The target was the 2',3'-cyclic phosphodiesterase from Sulfurifustis variabilis.

Target sequence: MVSSRLQAPVVENRYSLWLMPPAPVRGRFADLIAHLSERLGTPRFEPHLTLSGGVFASPADPLARVADLAARHPPVPVRLTHAEYTDAYFRCLYVRAALTPTLHALQCAAAEALGQQPDRDFMPHLSLVYGRLGPERKEHILDAIGRRFDLDFLADRLALYAPEGEPAAWRPVAEFVLSGSP

Starting minibinder: MRREEVRRRFRRETRELHRRRRGEPTDFLLAIAGIHLESVLDDDDPDEEEFRRAVRRARRAVERARAA

Here is the predicted structure of the unmutated complex.
Amino acid sequence: MVSSRLQAPVVENRYSLWLMPPAPVRGRFADLIAHLSERLGTPRFEPHLTLSGGVFASPADPLARVADLAARHPPVPVRLTHAEYTDAYFRCLYVRAALTPTLHALQCAAAEALGQQPDRDFMPHLSLVYGRLGPERKEHILDAIGRRFDLDFLADRLALYAPEGEPAAWRPVAEFVLSGSP
Amino acid sequence: MRREEVRRRFRRETRELHRRRRGEPTDFLLAIAGIHLESVLDDDDPDEEEFRRAVRRARRAVERARAA
């Protein structure tokens, strides 16, 4: 017996909205991440700063919502400061970015556009390694690559990802240029 | 040269270079060379040729970063 039509399931999409470094900085961080991944046996991923992550209860028009957000915001200055690490898998080893009013405003607007509450503990950062490594190993890596990342750039793109499966398999759904007026 | 001495020398030679990081290609190459050197130095029984290659790579990266 074949049903003539199945009820469409409630569409649940898991999206993460990222702020992307521009070329050539994006490529340079991608190279560093790739070499760390190769030496550590950890997954590769694209360099980014997460603005909003999580499960969207209603996936209706997430691309349109992010496109509208990108059209309203100009490129955003990002000030990287220093490297840190924790025991959390997705905050294993990363570079902090200063939480400026402009970056904070974008994070809040991103959460609103996606129907989420802004993360009150928002700590902008650019991850270098995902995984679980002992603190001695992480200290040795920092001694090798340096702890200061006093690097400024103008981030000009948002990327919407559906981060399912292993980080190395994550693929972008879409990228959007920050084209708003200053 | 003993592994600990190589590690200490590399860290000493690169300390100022890491403080002056400006996002130049040589800064990233220096970081990558450091990752390779530390990986080899942490190996309990590394291949001698691999050790020598890692040291040469690190030395060249320091020289390039200083020239930039």
């Amino acid at each position: 017996m074949v049903s003539s039509r199945l009820q469409a399931p409630v569409v649940e999409n898991r999206y993460s909205l990222w702020l992307m470094p521009p070329a050539p900085v994006r490529g340079r961080f991608a190279d560093l991440i790739a070499h760390l991944s190769e030496r550590l046996g950890t997954p590769r991923f694209e360099p980014h700063l997460t603005l909003s992550g999580g499960v969207f209860a209603s996936p209706a028009d997430p691309l349109a919502r992010v496109a509208d957000l990108a059209a309203r915001h100009p490129p955003v200055p990002v000030r990287l400061t220093h490297a840190e690490y924790t025991d959390a898998y997705f905050r294993c080893l990363y570079v902090r970015a200063a939480l400026t009013p402009t970056l904070h405003a974008l994070q809040c607007a991103a959460a609103e556009a996606l129907g989420q509450q802004p993360d009150r503990d928002f700590m902008p950062h650019l991850s270098l390694v995902y995984g679980r490594l002992g603190p001695e190993r992480k200290e040795h890596i920092l001694d090798a690559i340096g702890r200061r990342f006093d690097l400024d750039f103008l981030a000009d793109r948002l990327a919407l990802y559906a981060p399912e499966g292993e980080p190395a398999a994550w693929r972008p759904v879409a990228e959007f240029v920050l084209s708003g007026s200053p | 040269m003993r592994r600990e001495e190589v590690r200490r020398r590399f860290r000493r030679e690169t300390r100022e270079l890491h403080r002056r990081r400006r996002g130049e290609p040589t800064d990233f190459l220096l970081a990558i060379a450091g990752i390779h050197l530390e990986s080899v130095l942490d190996d309990d029984d590394p291949d001698e040729e691999e050790f020598r290659r890692a040291v040469r790579r690190a030395r060249r990266a320091v020289e390039r970063a200083r020239a930039a």

Every structure and binding outcome here came from computation, and none was measured.

## Step 1: Ser39 to Ala

Mutating the binder's Ser39 to Ala enhanced predicted binding. Both side chains packed against the target's Arg39 from the binder's second helix, so the hydroxyl appeared dispensable, and alanine may have helped by favoring the helix. Binder His36 also gained a hydrogen bond to target His35. This variant became the incumbent, the best design so far.

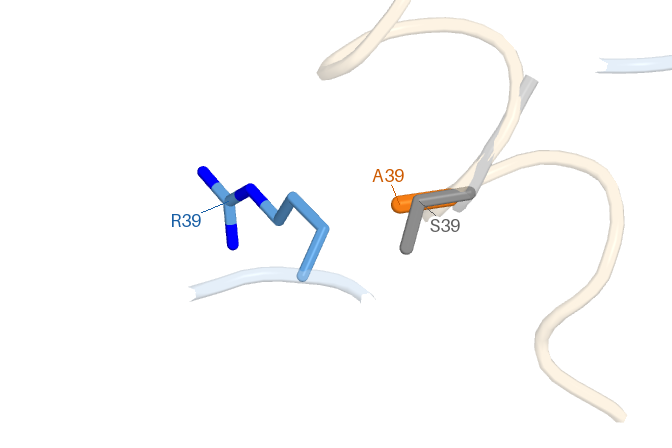
Ser39 to Ala beside target Arg39, with the old side chain gray, the new one orange and target residues blue, as in all the close-ups. Each close-up shows one of several predicted models, with close polar atoms joined by dashes; a bond that most other predictions lack is treated as absent in the text.

## Step 2: Glu38 to Gln

Put simply, changing binder Glu38 to Gln made the model stick to the target far more tightly. The glutamate, in the second helix, had only grazed target His140 and Ala144. Glutamine packed on both and hydrogen-bonded to target Arg39 and the backbone of His140, while binder Asp42 also engaged His140. An amide can donate a hydrogen bond to a backbone carbonyl, which a carboxylate cannot, and that may explain the gain. The mutation was kept.

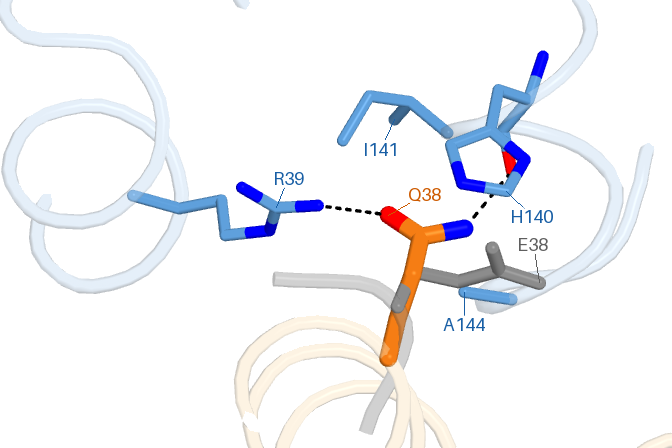
Glu38 to Gln with target Arg39, His140, Ile141 and Ala144.

## Step 3: Glu24 to Val

For the binder's Glu24 to Val variant, the predicted strength of binding shrank sharply. This loop glutamate had just brushed target Arg28, and valine found no lasting partner. The binder shifted and made new hydrogen bonds to the target backbone, but its His18 lost its packing on target Ile145 and Gly146, and its Pro25 left target Arg28. Perhaps the branched valine distorted the loop. The incumbent stayed.

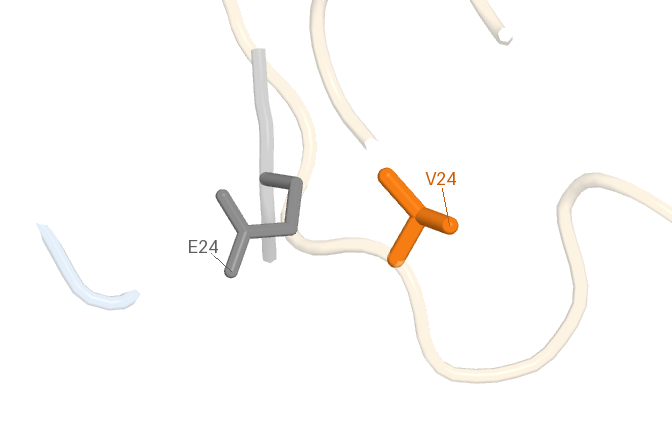
Glu24 to Val, with the old binder laid onto the new pose.

## Step 4: Ala39 to Trp

The modelled interaction suffered badly when binder Ala39 became Trp. Alanine had fitted against target Arg39, whereas the variant could not be placed with confidence. A position that accepted serine and alanine probably lacked room for an indole ring, and the incumbent kept its alanine.

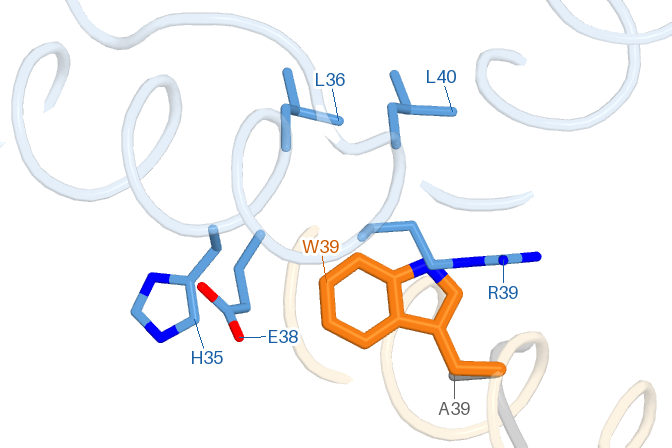
Ala39 to Trp laid onto the earlier pose, with target His35, Leu36, Glu38, Arg39 and Leu40.

## Step 5: Arg19 to Tyr, Ile32 to Leu, Ile35 to Val

Together, Arg19 to Tyr, Ile32 to Leu and Ile35 to Val left the design a weaker predicted binder. In the first helix, the tyrosine still packed on target Arg148 but lacked the earlier backbone hydrogen bond. In the second, the leucine kept isoleucine's partners, while the shorter valine no longer reached target Ile145. Binder Arg22 gained a salt bridge to target Asp150 but also approached the like-charged Arg148. No single mutation could be blamed, and none was kept.

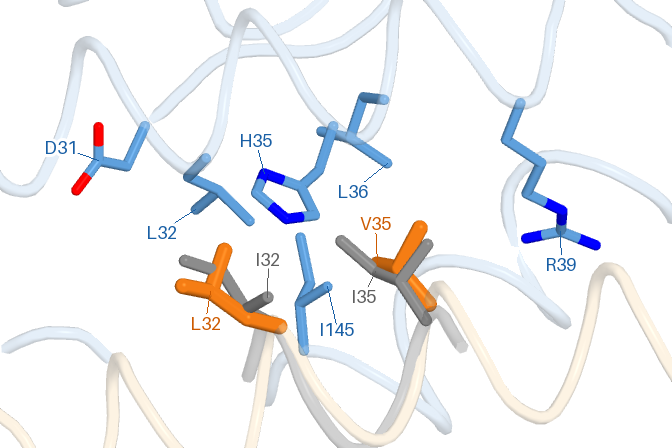
Ile35 to Val and Ile32 to Leu with target Asp31, Leu32, His35, Leu36, Arg39 and Ile145.

## Step 6: Ala31 to Trp

Mutating binder Ala31 to Trp greatly diminished predicted binding. Alanine had nestled against target Ile145 from the second helix. The tryptophan instead lay on target Val25 and Arg28, with the binder docked differently, which suggested that the original fit could not accommodate its bulk. The incumbent stood.

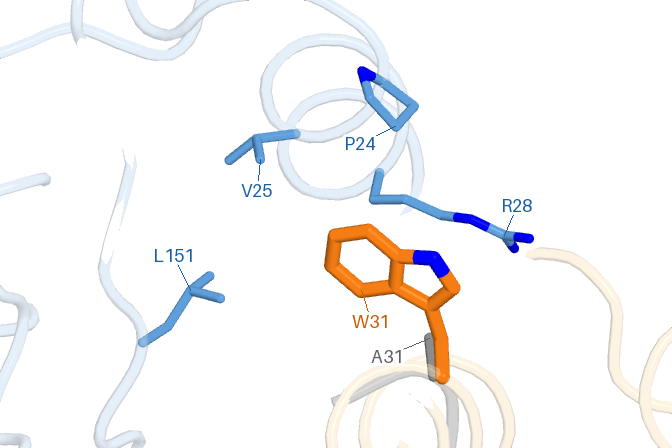
Ala31 to Trp with target Pro24, Val25, Arg28 and Leu151, the old binder laid onto the new pose.

## Step 7: Arg22 to Tyr

In short, binder Arg22 to Tyr was predicted to make the design stick far less tightly. The loop arginine had lightly touched target Asp150 and Leu151. Tyrosine packed on target Phe149, and their backbones formed a hydrogen bond, although binder Asp42 lost its packing on target His140. Removing a positive charge near Asp150 may have mattered, but the contacts did not explain so large a drop. Arginine was retained.

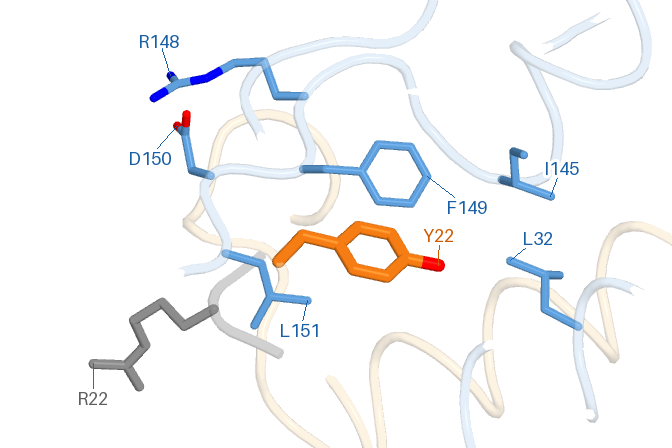
Arg22 to Tyr with target Leu32, Ile145, Arg148, Phe149, Asp150 and Leu151.

## Step 8: Arg9 to Leu, Ala31 to Leu, Ile32 to Leu

With binder Arg9 to Leu, Ala31 to Leu and Ile32 to Leu combined, computed binding strength fell steeply, and no reliable pose emerged. Arg9, in the first helix, had held no steady contact, but Ala31 had packed on target Ile145, and Ile32 on target Asp31, Leu32 and His35. Crowding at position 31 would agree with the tryptophan result, though this step did not isolate it. All three were discarded.

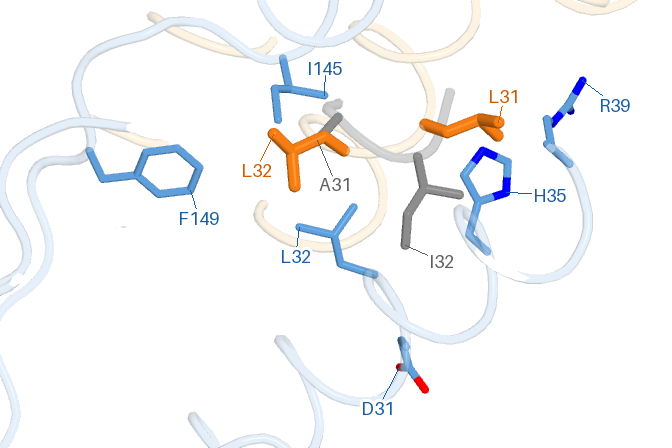
Ile32 to Leu and Ala31 to Leu with target Asp31, Leu32, His35, Arg39, Ile145 and Phe149.

## Step 9: Gly23 to Leu

The predicted interaction with the target suffered heavily in the binder's Gly23 to Leu variant. Glycine's backbone had hydrogen-bonded to target Arg28, and leucine traded that for packing on target Phe149 and Leu151. Glycine allows backbone angles that other residues resist, so the loop may have needed that freedom more than extra hydrophobic contact. The incumbent was unchanged.

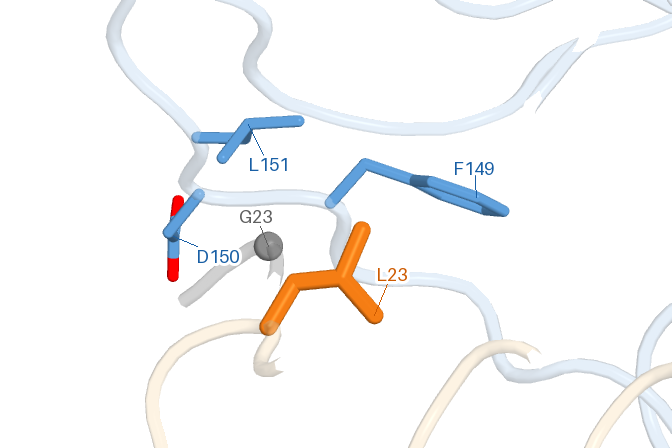
Gly23 to Leu with target Phe149, Asp150 and Leu151.

## Step 10: Arg22 to Tyr, Pro25 to Asp, Phe28 to His

Arg22 to Tyr, Pro25 to Asp and Phe28 to His left the design a much weaker predicted binder, with no trustworthy placement. Near the start of the binder's second helix, Pro25 had rested on target Arg28, and Phe28 on target Arg28 and Phe29. Polar replacements plausibly spoiled that packing, but the tyrosine had already been costly alone, so their share was unclear. The set was dropped.

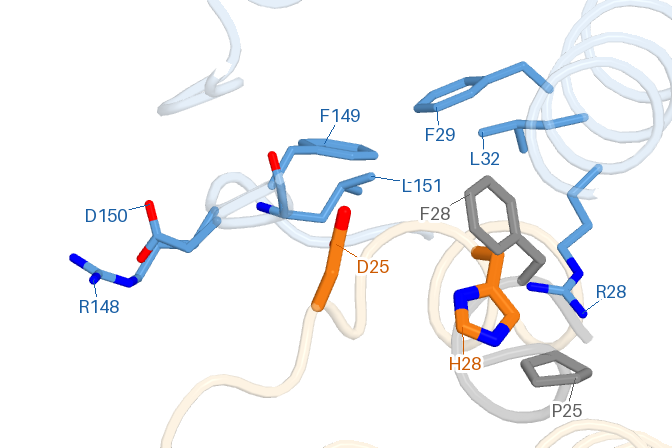
Phe28 to His and Pro25 to Asp laid onto the earlier pose, with target Arg28, Phe29, Leu32 and Arg148 through Leu151.

## Step 11: Ile35 to Asn

Mutating binder Ile35 to Asn severely diminished predicted binding and left the pose uncertain. Isoleucine had packed on target His35, Leu36, Arg39 and Ile145, bridging two target helices. A shorter, polar amide would probably fill this largely greasy site poorly and pay to shed its water. Isoleucine stayed.

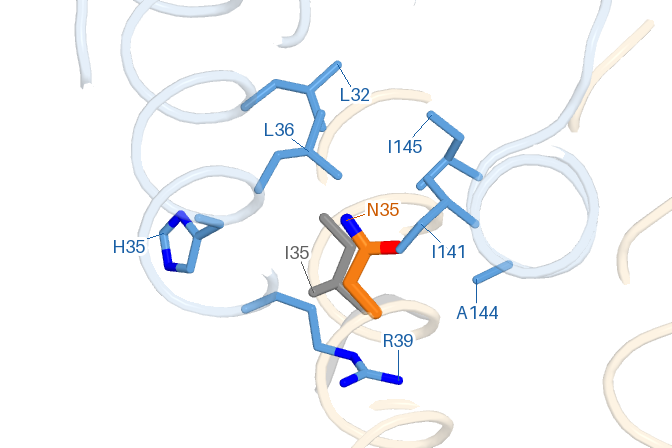
Ile35 to Asn laid onto the earlier pose, with target Leu32, His35, Leu36, Arg39, Ile141, Ala144 and Ile145.

## Step 12: Phe10 to Val

Simply put, binder Phe10 to Val made the model stick much less tightly. The first-helix ring had only skimmed target Ala144, and valine made no steady contact. Binder Glu24 gained a salt bridge to target Arg28, but binder Ile32 lost its packing on target Leu32, and the hold of binder Gln38 and Asp42 on target His140 loosened. Such scattered losses suggested that the ring braced the binder's own helices. The incumbent held.

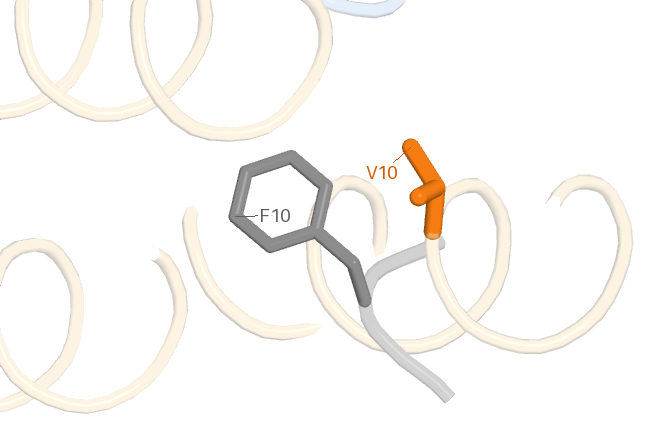
Phe10 to Val, with the old binder laid onto the new pose.

## Step 13: Arg21 to Lys, Leu30 to Met, Val62 to Ile

For the variant with binder Arg21 to Lys, Leu30 to Met and Val62 to Ile, predicted binding strength grew. At the end of the first helix, lysine gave up arginine's faint contact with target Asp150. Methionine, in the second, newly grazed target Ala144, while position 62, in the third, still had no steady target contact. Binder Phe10 now packed on Ala144. Subtle repacking within the binder was a possible cause, but no mutation could be credited alone. All three entered the new incumbent.

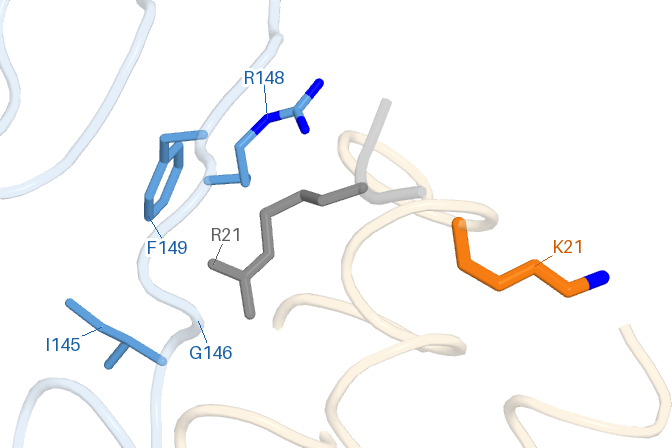
Arg21 to Lys with target Ile145, Gly146, Arg148 and Phe149.

## Step 14: Gly23 to Leu, Ile32 to Leu, Ile35 to Met

The computed interaction suffered greatly from binder Gly23 to Leu, Ile32 to Leu and Ile35 to Met, and no convincing complex formed. In the incumbent, Gly23 had brushed target Leu151, Ile32 had packed on target Asp31, Leu32 and His35, and Ile35 on target Leu32, Leu36 and Ile145. The loop mutation had been damaging by itself, so this said little about the other two. None was carried forward.

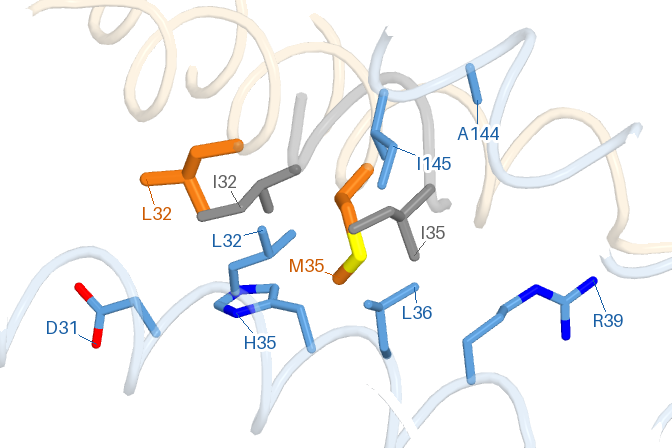
Ile35 to Met and Ile32 to Leu with target Asp31, Leu32, His35, Leu36, Arg39, Ala144 and Ile145.

## Step 15: Arg19 to Trp

Arg19 to Trp left the design a far weaker binder in the prediction. The binder's arginine had packed on target Arg148, but tryptophan made no lasting contact. The pose shifted, separating binder Arg7 from target His140 and binder Phe10 from target Ala144. A flexible chain may have suited this spot better than a rigid ring, and the incumbent remained.

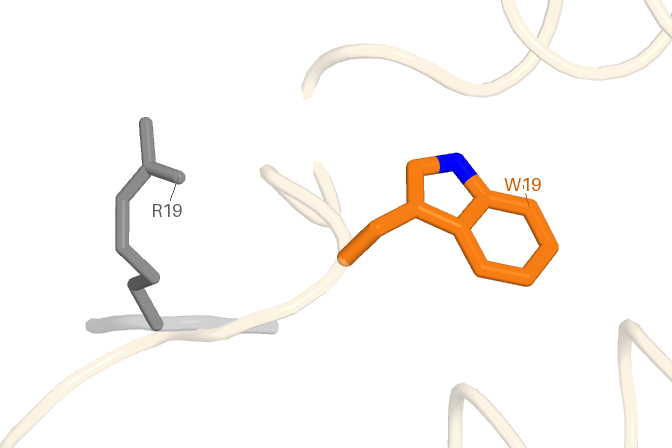
Arg19 to Trp, with the old binder laid onto the new pose.

## What the target asked for

The best design came from step 13 and carried Arg21 to Lys, Leu30 to Met, Glu38 to Gln, Ser39 to Ala and Val62 to Ile. It was predicted to bind far better than the start, with a confidently modelled interface.

Final sequence: MRREEVRRRFRRETRELHRRKRGEPTDFLMAIAGIHLQAVLDDDDPDEEEFRRAVRRARRAIERARAA

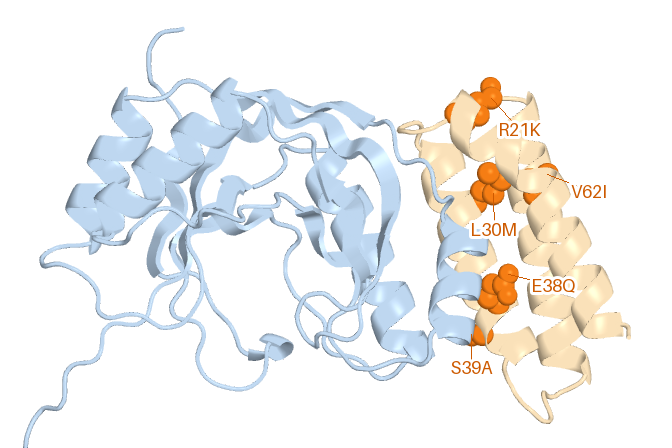
The whole final complex, with the target pale blue, the binder pale orange and side chains that differ from the start as orange spheres.

The predictions favored a hydrophobic face on the binder's second helix: Phe28 against target Arg28, Phe29 and Leu151, and Ile32 and Ile35 over the patch formed by target Leu32, Leu36 and Ile145. Alongside it, they favored alanine at binder positions 31 and 39, facing target Ile145 and Arg39, and a neutral amide at 38, beside target His140.

Polar contacts bordered this face. Binder Arg7 and Asp42 hydrogen-bonded to target His140, binder His36 to target His35, and binder His18 and Arg22 to the target backbone around Ala144 to Arg148. Salt bridges joined binder Arg11 to target Asp143 and binder Glu50 to target Arg39.

The predictions also favored keeping the binder's Phe10, Arg19 and the loop of Arg22, Gly23 and Glu24, even where their contacts looked light. They argued against bulk at 31 or 39, a small polar residue at 35, and aromatic or aliphatic replacements in that loop.